# Changing a minibinder against a WXG100 family protein

The target was a WXG100 family type VII secretion target from an Anaerolineae bacterium.

Target sequence: MSYEEIKLDYGKAEAMIQSFNAGKQQLEQTNSQMKKIADQLQSGALLGKGGQAFTEAITGSLVPSIDKLTEKFEELAGDVQAAINYMQQADRRAKSKF

Starting binder: DDDDELERLARRMRRAIAEMERILDDDDDDDAFDPAERTDIKNKLEVAKALVPALYGANPDDLDDDQKKLIVKALRIMLKLFGL

Structure prediction before any mutation:
Amino acid sequence: MSYEEIKLDYGKAEAMIQSFNAGKQQLEQTNSQMKKIADQLQSGALLGKGGQAFTEAITGSLVPSIDKLTEKFEELAGDVQAAINYMQQADRRAKSKF
Amino acid sequence: DDDDELERLARRMRRAIAEMERILDDDDDDDAFDPAERTDIKNKLEVAKALVPALYGANPDDLDDDQKKLIVKALRIMLKLFGL
């Protein structure tokens, strides 16, 4: 594998890490905003089936789903970083002279 | 107004869900998406579907203006999360 091919592989992996970290940050912000909306709906005079259903969807389904996706993105970023670290160690061993 | 905006955003969310489902259904073994992008779409679809019961069960006549504004805000946030 040429130096340029190795460089492109690491660059793609680093871009994946940045994408997952950016996604995690956006999901955490979204979850915070959804929790605030649910609190506002719950503390006001929540009337009607539609408002109650929406509040229950946010707190019982949406927030837990975003939490799971946030954890998945963190795991994936960590897996890619571990793969980068392993490839760098293997590359250093291959370049070492006996 | 808030009623029109709520209905417009709900339609956009349903269309986004349908599009994500179509993409995942049409994906074959040719690696049309890299694994990270496919995982991202699957997970976003799961999150979007968490709102489906509320979207189908919501009756605008049962919501006051403040509740409609909050729901509109929530839908805008979700559409932004999906890049829409």

All structures and binding outcomes here were computed, and none was measured in an experiment.

## Step 1: I77→L + K80→H

In binder helix 3, I77 lay against target Q33 and M34, while K80 grazed target Q26. The predicted effect on binding was detrimental. The variant could not be placed reliably, leaving the cause open, and the starting design remained the reference.

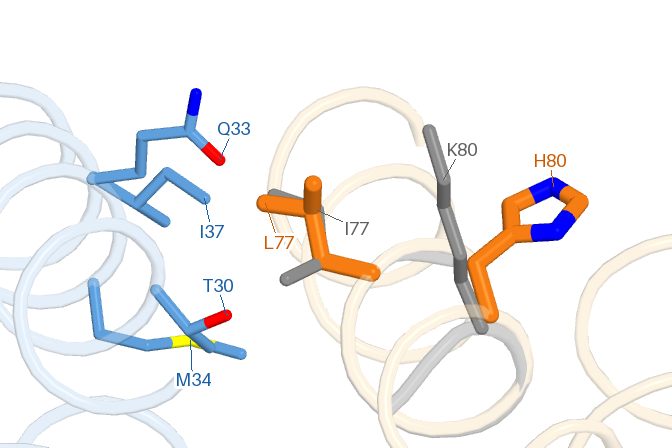
I77→L + K80→H near target T30, Q33, M34 and I37, with old side chains gray, new ones orange and target residues blue. The close-ups each come from a single predicted structure, whose polar contacts are dashed; the text counts only contacts that most of the models share.

## Step 2: A58→S + D62→H + Q67→N

The binder's loop residue A58 had no steady contact, D62 brushed target L47, G48 and G50, and Q67 met target L41 and L46. With these changes, the target was expected to be held more weakly. No dependable pose emerged, though the shorter asparagine may have fallen short of the leucines.

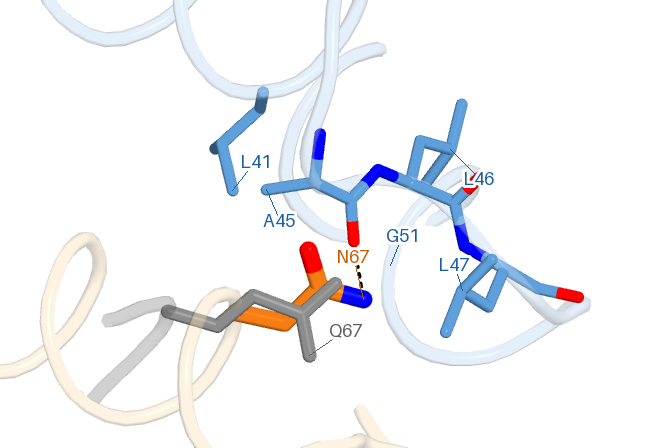
Q67→N near target L41, L46 and L47.

## Step 3: A36→S + K73→E + I77→F

Binder A36 touched target M16, K73 touched target I37, and I77 touched target Q33 and M34. Relative to the reference, the modelled interaction was weaker. Its geometry was uncertain, so added polarity, reversed charge and extra bulk all remained possible causes.

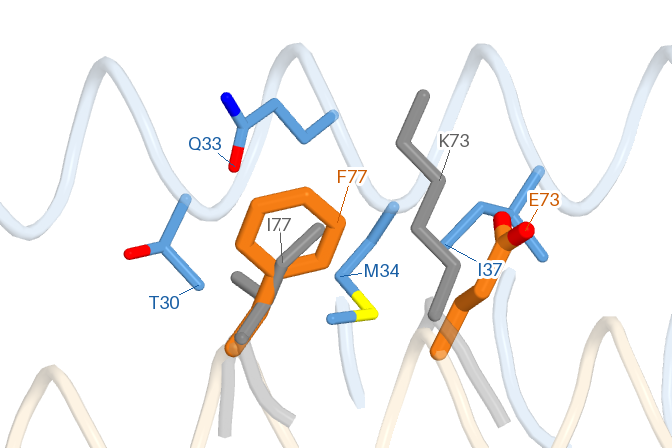
I77→F + K73→E near target Q33, M34 and I37.

## Step 4: N43→L + A50→Y + I71→V

Binder N43 rested on target L69, A50 on target S61 and L62, and I71 on target F54. The changes seemed to hurt predicted binding. There was no trustworthy pose, but leucine and tyrosine may have crowded the face of binder helix 2.

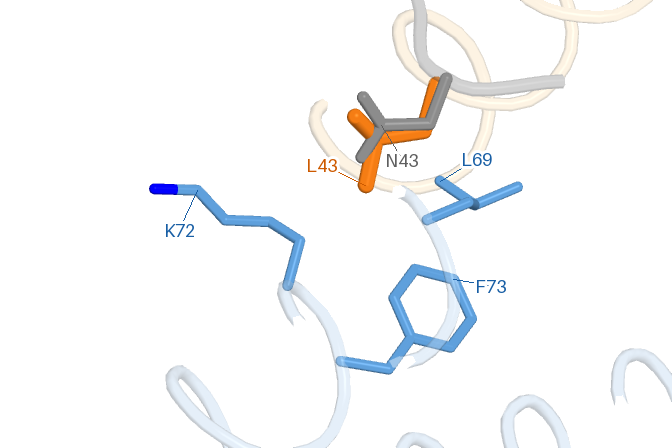
N43→L near target L69, K72 and F73.

## Step 5: V47→Q + A50→S + L70→Q

Binder V47 contacted target I66 and L69, A50 met target S61 and L62, and L70 met target Q40 and L41. The computed effect on binding was unfavorable. The placement was unresolved, although three polar replacements would plausibly suit these largely hydrophobic partners poorly.

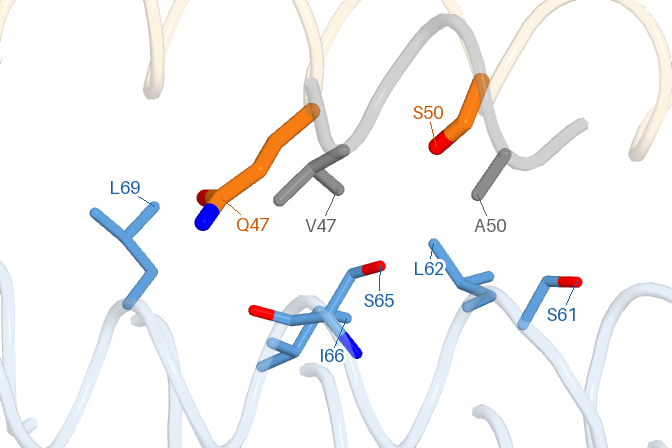
V47→Q + A50→S near target S61, L62, I66 and L69, with the variant laid onto the earlier design's pose.

## Step 6: T39→M + N43→A + A50→I

In binder helix 2, T39 skimmed target L76, N43 touched target L69, and A50 touched target S61 and L62. With these changes, the target was predicted to be held far more tightly, and the variant became the reference.

M39 reached target F20, K72, F73 and L76. A43 sat against target L69 and F73, and I50 kept the partners of the alanine it replaced. Binder V47 also gained target L62, while M78 lost it. A long, flexible nonpolar chain beside a small one probably fitted the aromatic patch well, though no single change could be credited.

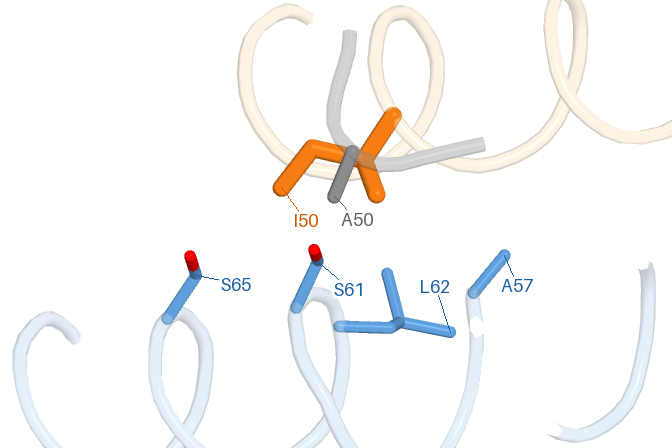
A50→I near target A57, S61, L62 and S65.

## Step 7: A36→N + E46→R + L63→Q

Binder A36 lay against target F20, E46 against target L69, and L63 against target G50. Compared with the new reference, the predicted interaction was much weaker. No reliable arrangement was found, but putting amides at two nonpolar contacts may have been costly.

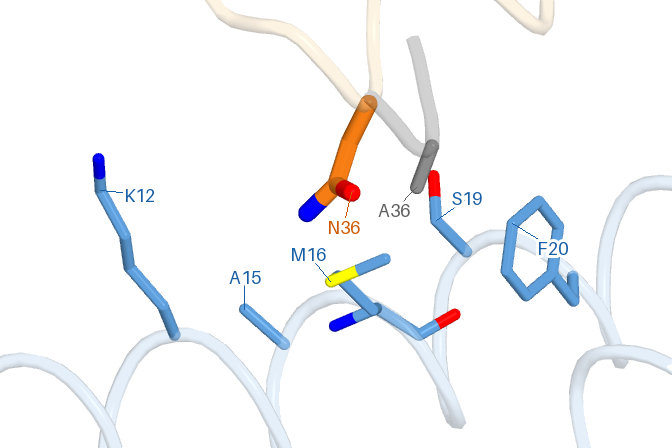
A36→N near target M16, S19 and F20.

## Step 8: A36→V + I50→Y + D64→I

Binder A36 touched target F20, I50 touched target S61 and L62, and D64 had no lasting partner. The changes appeared to hurt modelled binding.

V36 added target M16, which binder P35 lost. Y50 extended to target S65, and I64 grazed target L46. These contacts did not explain the decline, although tyrosine at binder position 50 had also accompanied a loss in step 4.

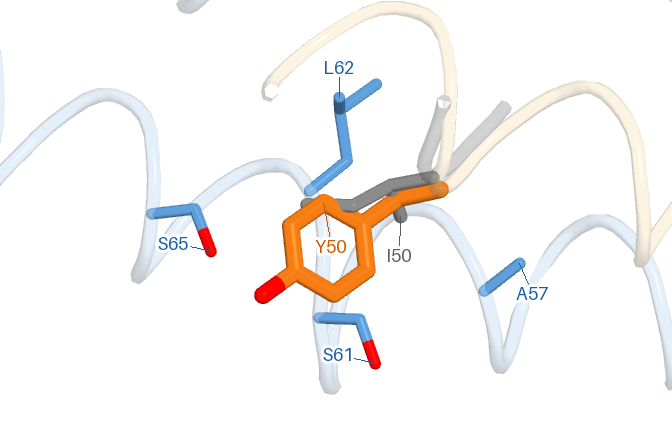
I50→Y near target S61, L62 and S65.

## Step 9: D30→T + L63→F + I77→V

Binder D30, in helix 1, had no steady target contact. L63 met target G50, and I77 met target T30, Q33 and M34. The predicted effect on binding was favorable, and all three changes entered the reference.

Binder T30 stayed off the interface, F63 settled on target G51, and V77 kept all of isoleucine's partners. Binder D62 gained a hydrogen bond to the backbone of target G50, and A74 traded target F54 for I37. Glycine leaves backbone exposed, which may suit a flat ring, while the smaller valine perhaps let the helices sit closer.

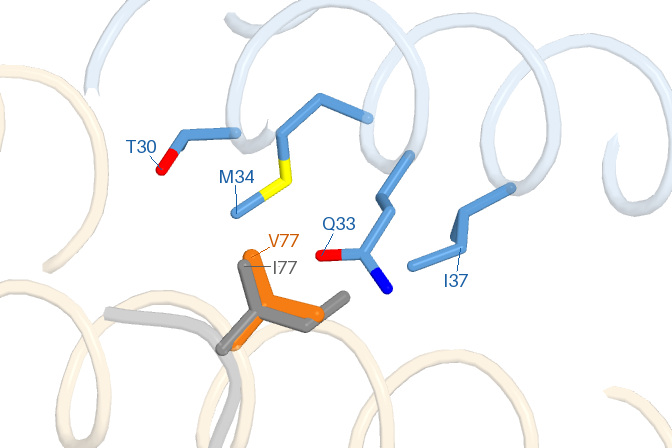
I77→V near target T30, Q33, M34 and I37.

## Step 10: E46→Y + D64→L + A74→Y

Binder E46 touched target L69, D64 brushed target A45, and A74 nestled against target M34 and I37. This variant was expected to hold the target far more weakly. It had no credible pose, but tyrosine may have been too large for the space alanine occupied.

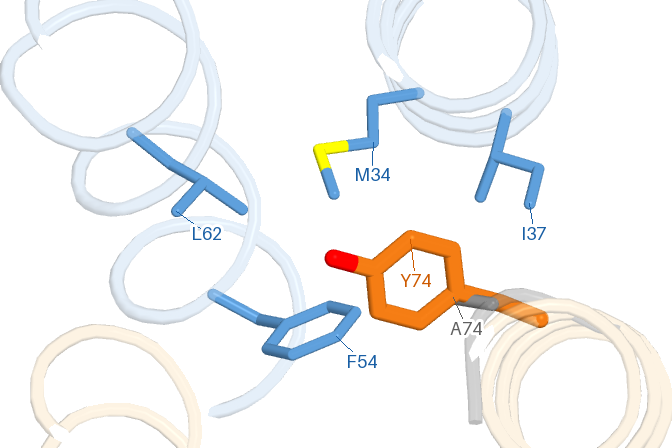
A74→Y near target M34, I37, F54 and L62.

## Step 11: D40→V + A58→L

Binder D40 made only glancing contact with target G23, Q26 and F73, and A58 touched target G50. The pair made the computed interaction stronger and was carried into the reference.

V40 fitted against target G23 and F73, and L58 reached target F54 as well as G50. Binder K44 gained a hydrogen bond to target Q26, while the one from D62 disappeared. Removing a charge beside one aromatic ring and extending a nonpolar chain toward another probably improved hydrophobic burial.

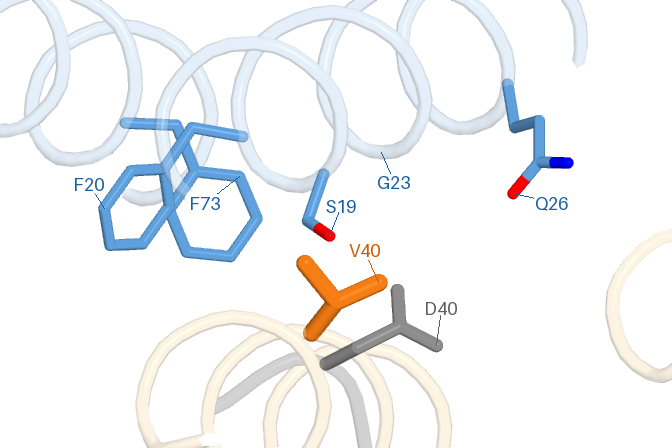
D40→V near target G23, Q26 and F73.

## Step 12: M39→R + A43→I

Binder M39 contacted target F20 and L76, and A43 contacted target L69 and F73. The changes seemed to hurt predicted binding severely.

R39 kept the same partners and I43 added target K72, but binder V40, V47 and L58 lost target G23, L62 and G50, respectively. Isoleucine may have propped the helices apart, and arginine brought charge to a hydrophobic patch.

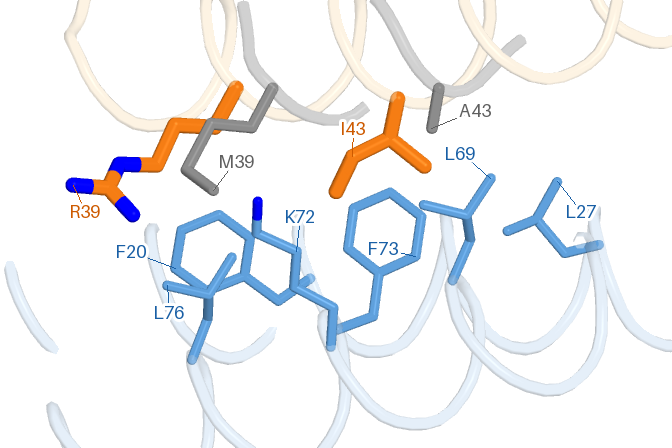
A43→I + M39→R near target F20, L69, K72, F73 and L76.

## Step 13: V40→A + F63→H + V77→L

Binder V40 touched target G23 and F73, F63 covered target G50 and G51, and V77 met target T30, Q33 and M34. The modelled effect on binding was strongly detrimental.

A40 lost target G23, H63 only skimmed target G48 and G51, and L77 lost target T30. Each site fitted less closely, which probably contributed. Leucine's failure to meet that threonine suggested that shape mattered alongside hydrophobicity.

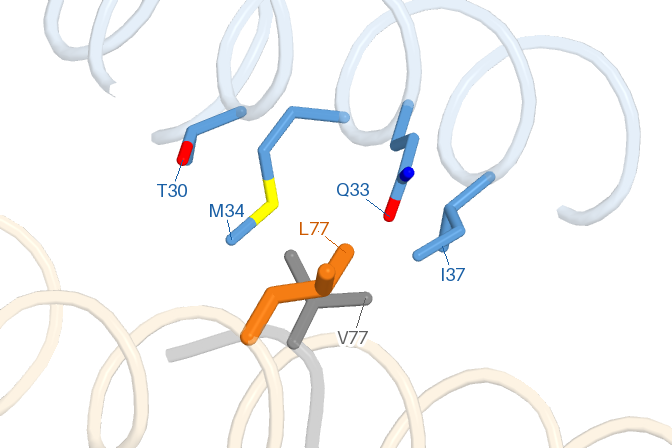
V77→L near target T30, Q33, M34 and I37.

## Step 14: L58→T + M78→E + L81→M

Binder L58 lay against target G50 and F54, M78 against target M34, and L81 against target Q26 and L27. The target was predicted to be held about equally tightly, and the reference was kept.

T58 only brushed target G50, E78 still met target M34, and M81 moved to target T30. Binder V40 gained target F20 and L51 gained target A57, perhaps offsetting the losses. These positions appeared fairly tolerant, at least in combination.

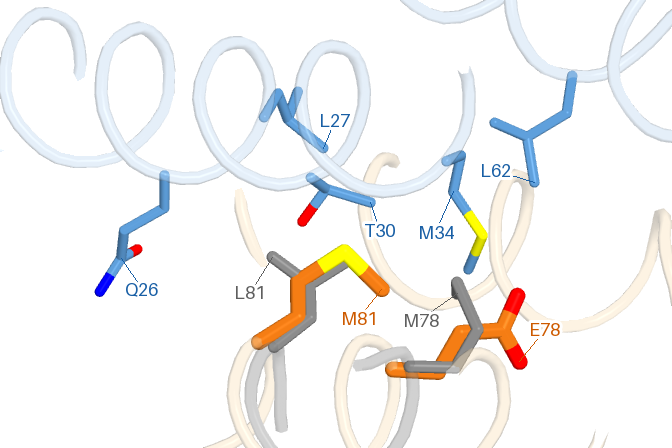
L81→M + M78→E near target Q26, L27, T30 and M34.

## Step 15: A43→F + E46→F + V77→L

Binder A43 touched target L69 and F73, E46 grazed target L69, and V77 touched target T30, Q33 and M34. Relative to the reference, the computed interaction was far weaker. The pose was indeterminate, but crowding would fit the earlier results with larger residues at binder positions 43 and 77.

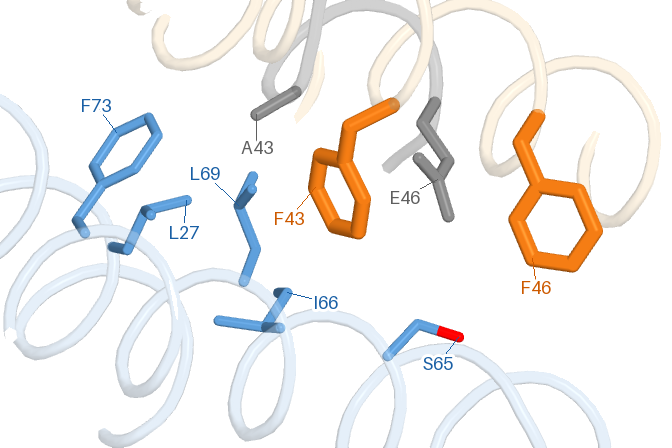
A43→F + E46→F near target S65, I66, L69 and F73.

## Step 16: E37→D + Q67→F + V77→W

Binder E37 brushed target S19. Q67 touched target L41 and hydrogen-bonded to the backbone of target L46, while V77 met target T30, Q33 and M34. The changes appeared to hurt predicted binding greatly.

The binder shifted, placing F67 on target L76 and W77 on target S61 and L62, with D37 lacking a steady partner. Binder L55 lost target F54, and L58 and F63 lost target G50. Phenylalanine cannot make glutamine's side-chain hydrogen bond, and tryptophan probably overfilled valine's site.

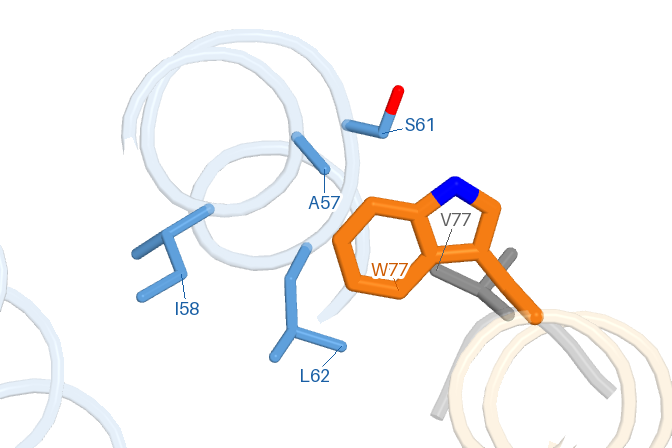
V77→W near target A57, I58, S61 and L62, with the old binder laid onto the new pose.

## Step 17: A36→M + L55→Y + A74→L

Binder A36 contacted target M16 and F20, L55 contacted target F54, and A74 contacted target M34, I37 and F54. The predicted effect on binding was highly unfavorable.

M36 added target V80 and L74 added target I58, but Y55 only grazed target F54. Binder M39 lost target F20, V40 lost target G23, and K44 lost its hydrogen bond to target Q26, which bonded to the backbone of binder K80 instead. The bulkier residues may have displaced their neighbors.

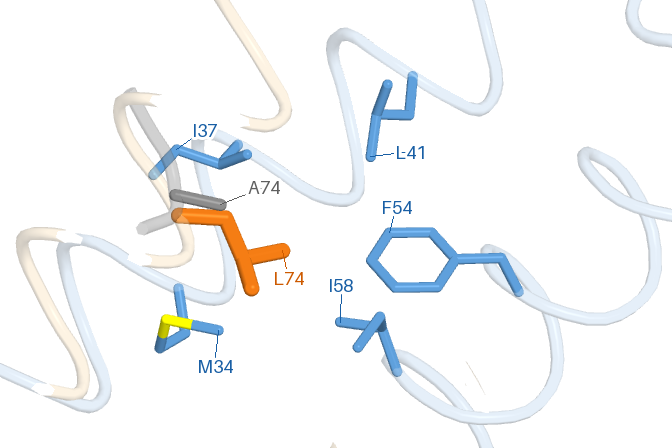
A74→L near target M34, I37, F54 and I58.

## The final design

The best design was the reference from step 11. It carried D30→T + T39→M + D40→V + N43→A + A50→I + A58→L + L63→F + I77→V, and was predicted to bind far better than the start, with a confidently modelled interface.

Final binder: DDDDELERLARRMRRAIAEMERILDDDDDTDAFDPAERMVIKAKLEVAKILVPALYGLNPDDFDDDQKKLIVKALRVMLKLFGL

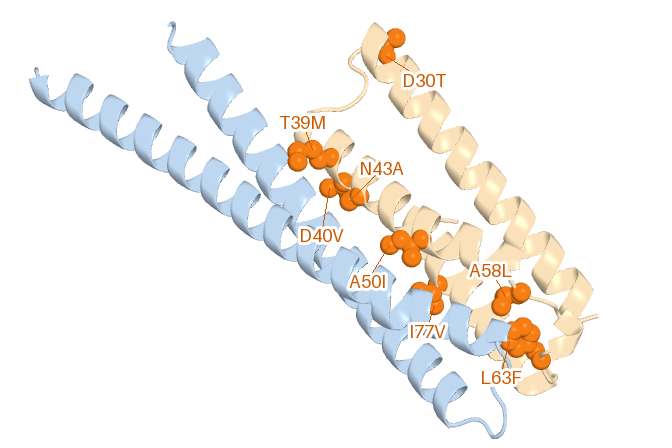
The whole final complex, with the target pale blue, the binder pale orange and side chains that differ from the start as orange spheres.

## What the target wanted from a binder

The predictions favored a closely fitted, mostly hydrophobic face on binder helices 2 and 3. Because changes came in groups, preferences at single positions remained inferences.

On helix 2, they favored flexible M39 and compact V40 against the target patch of F20, G23, F73 and L76, with small alanines at 36 and 43. Branched V47 and I50 covered target L62 and its neighbors. Target F54 was surrounded by nonpolar binder residues L51, A54, L55, L58, I71 and A74, while the ring of F63 covered target G50 and G51.

On helix 3, they favored small A74 and V77 against target M34 and its neighbors, with L70 on target Q40 and L41. Binder K44 and Q67 supplied hydrogen bonds to target Q26 and the backbone of target L46.

The predictions argued against enlarging binder positions 36, 43, 74 and 77, against tyrosine at 50, and against polar replacements at 39, 47, 63 and 70. Extra contacts from a larger side chain were a poor guide when its neighbors lost theirs.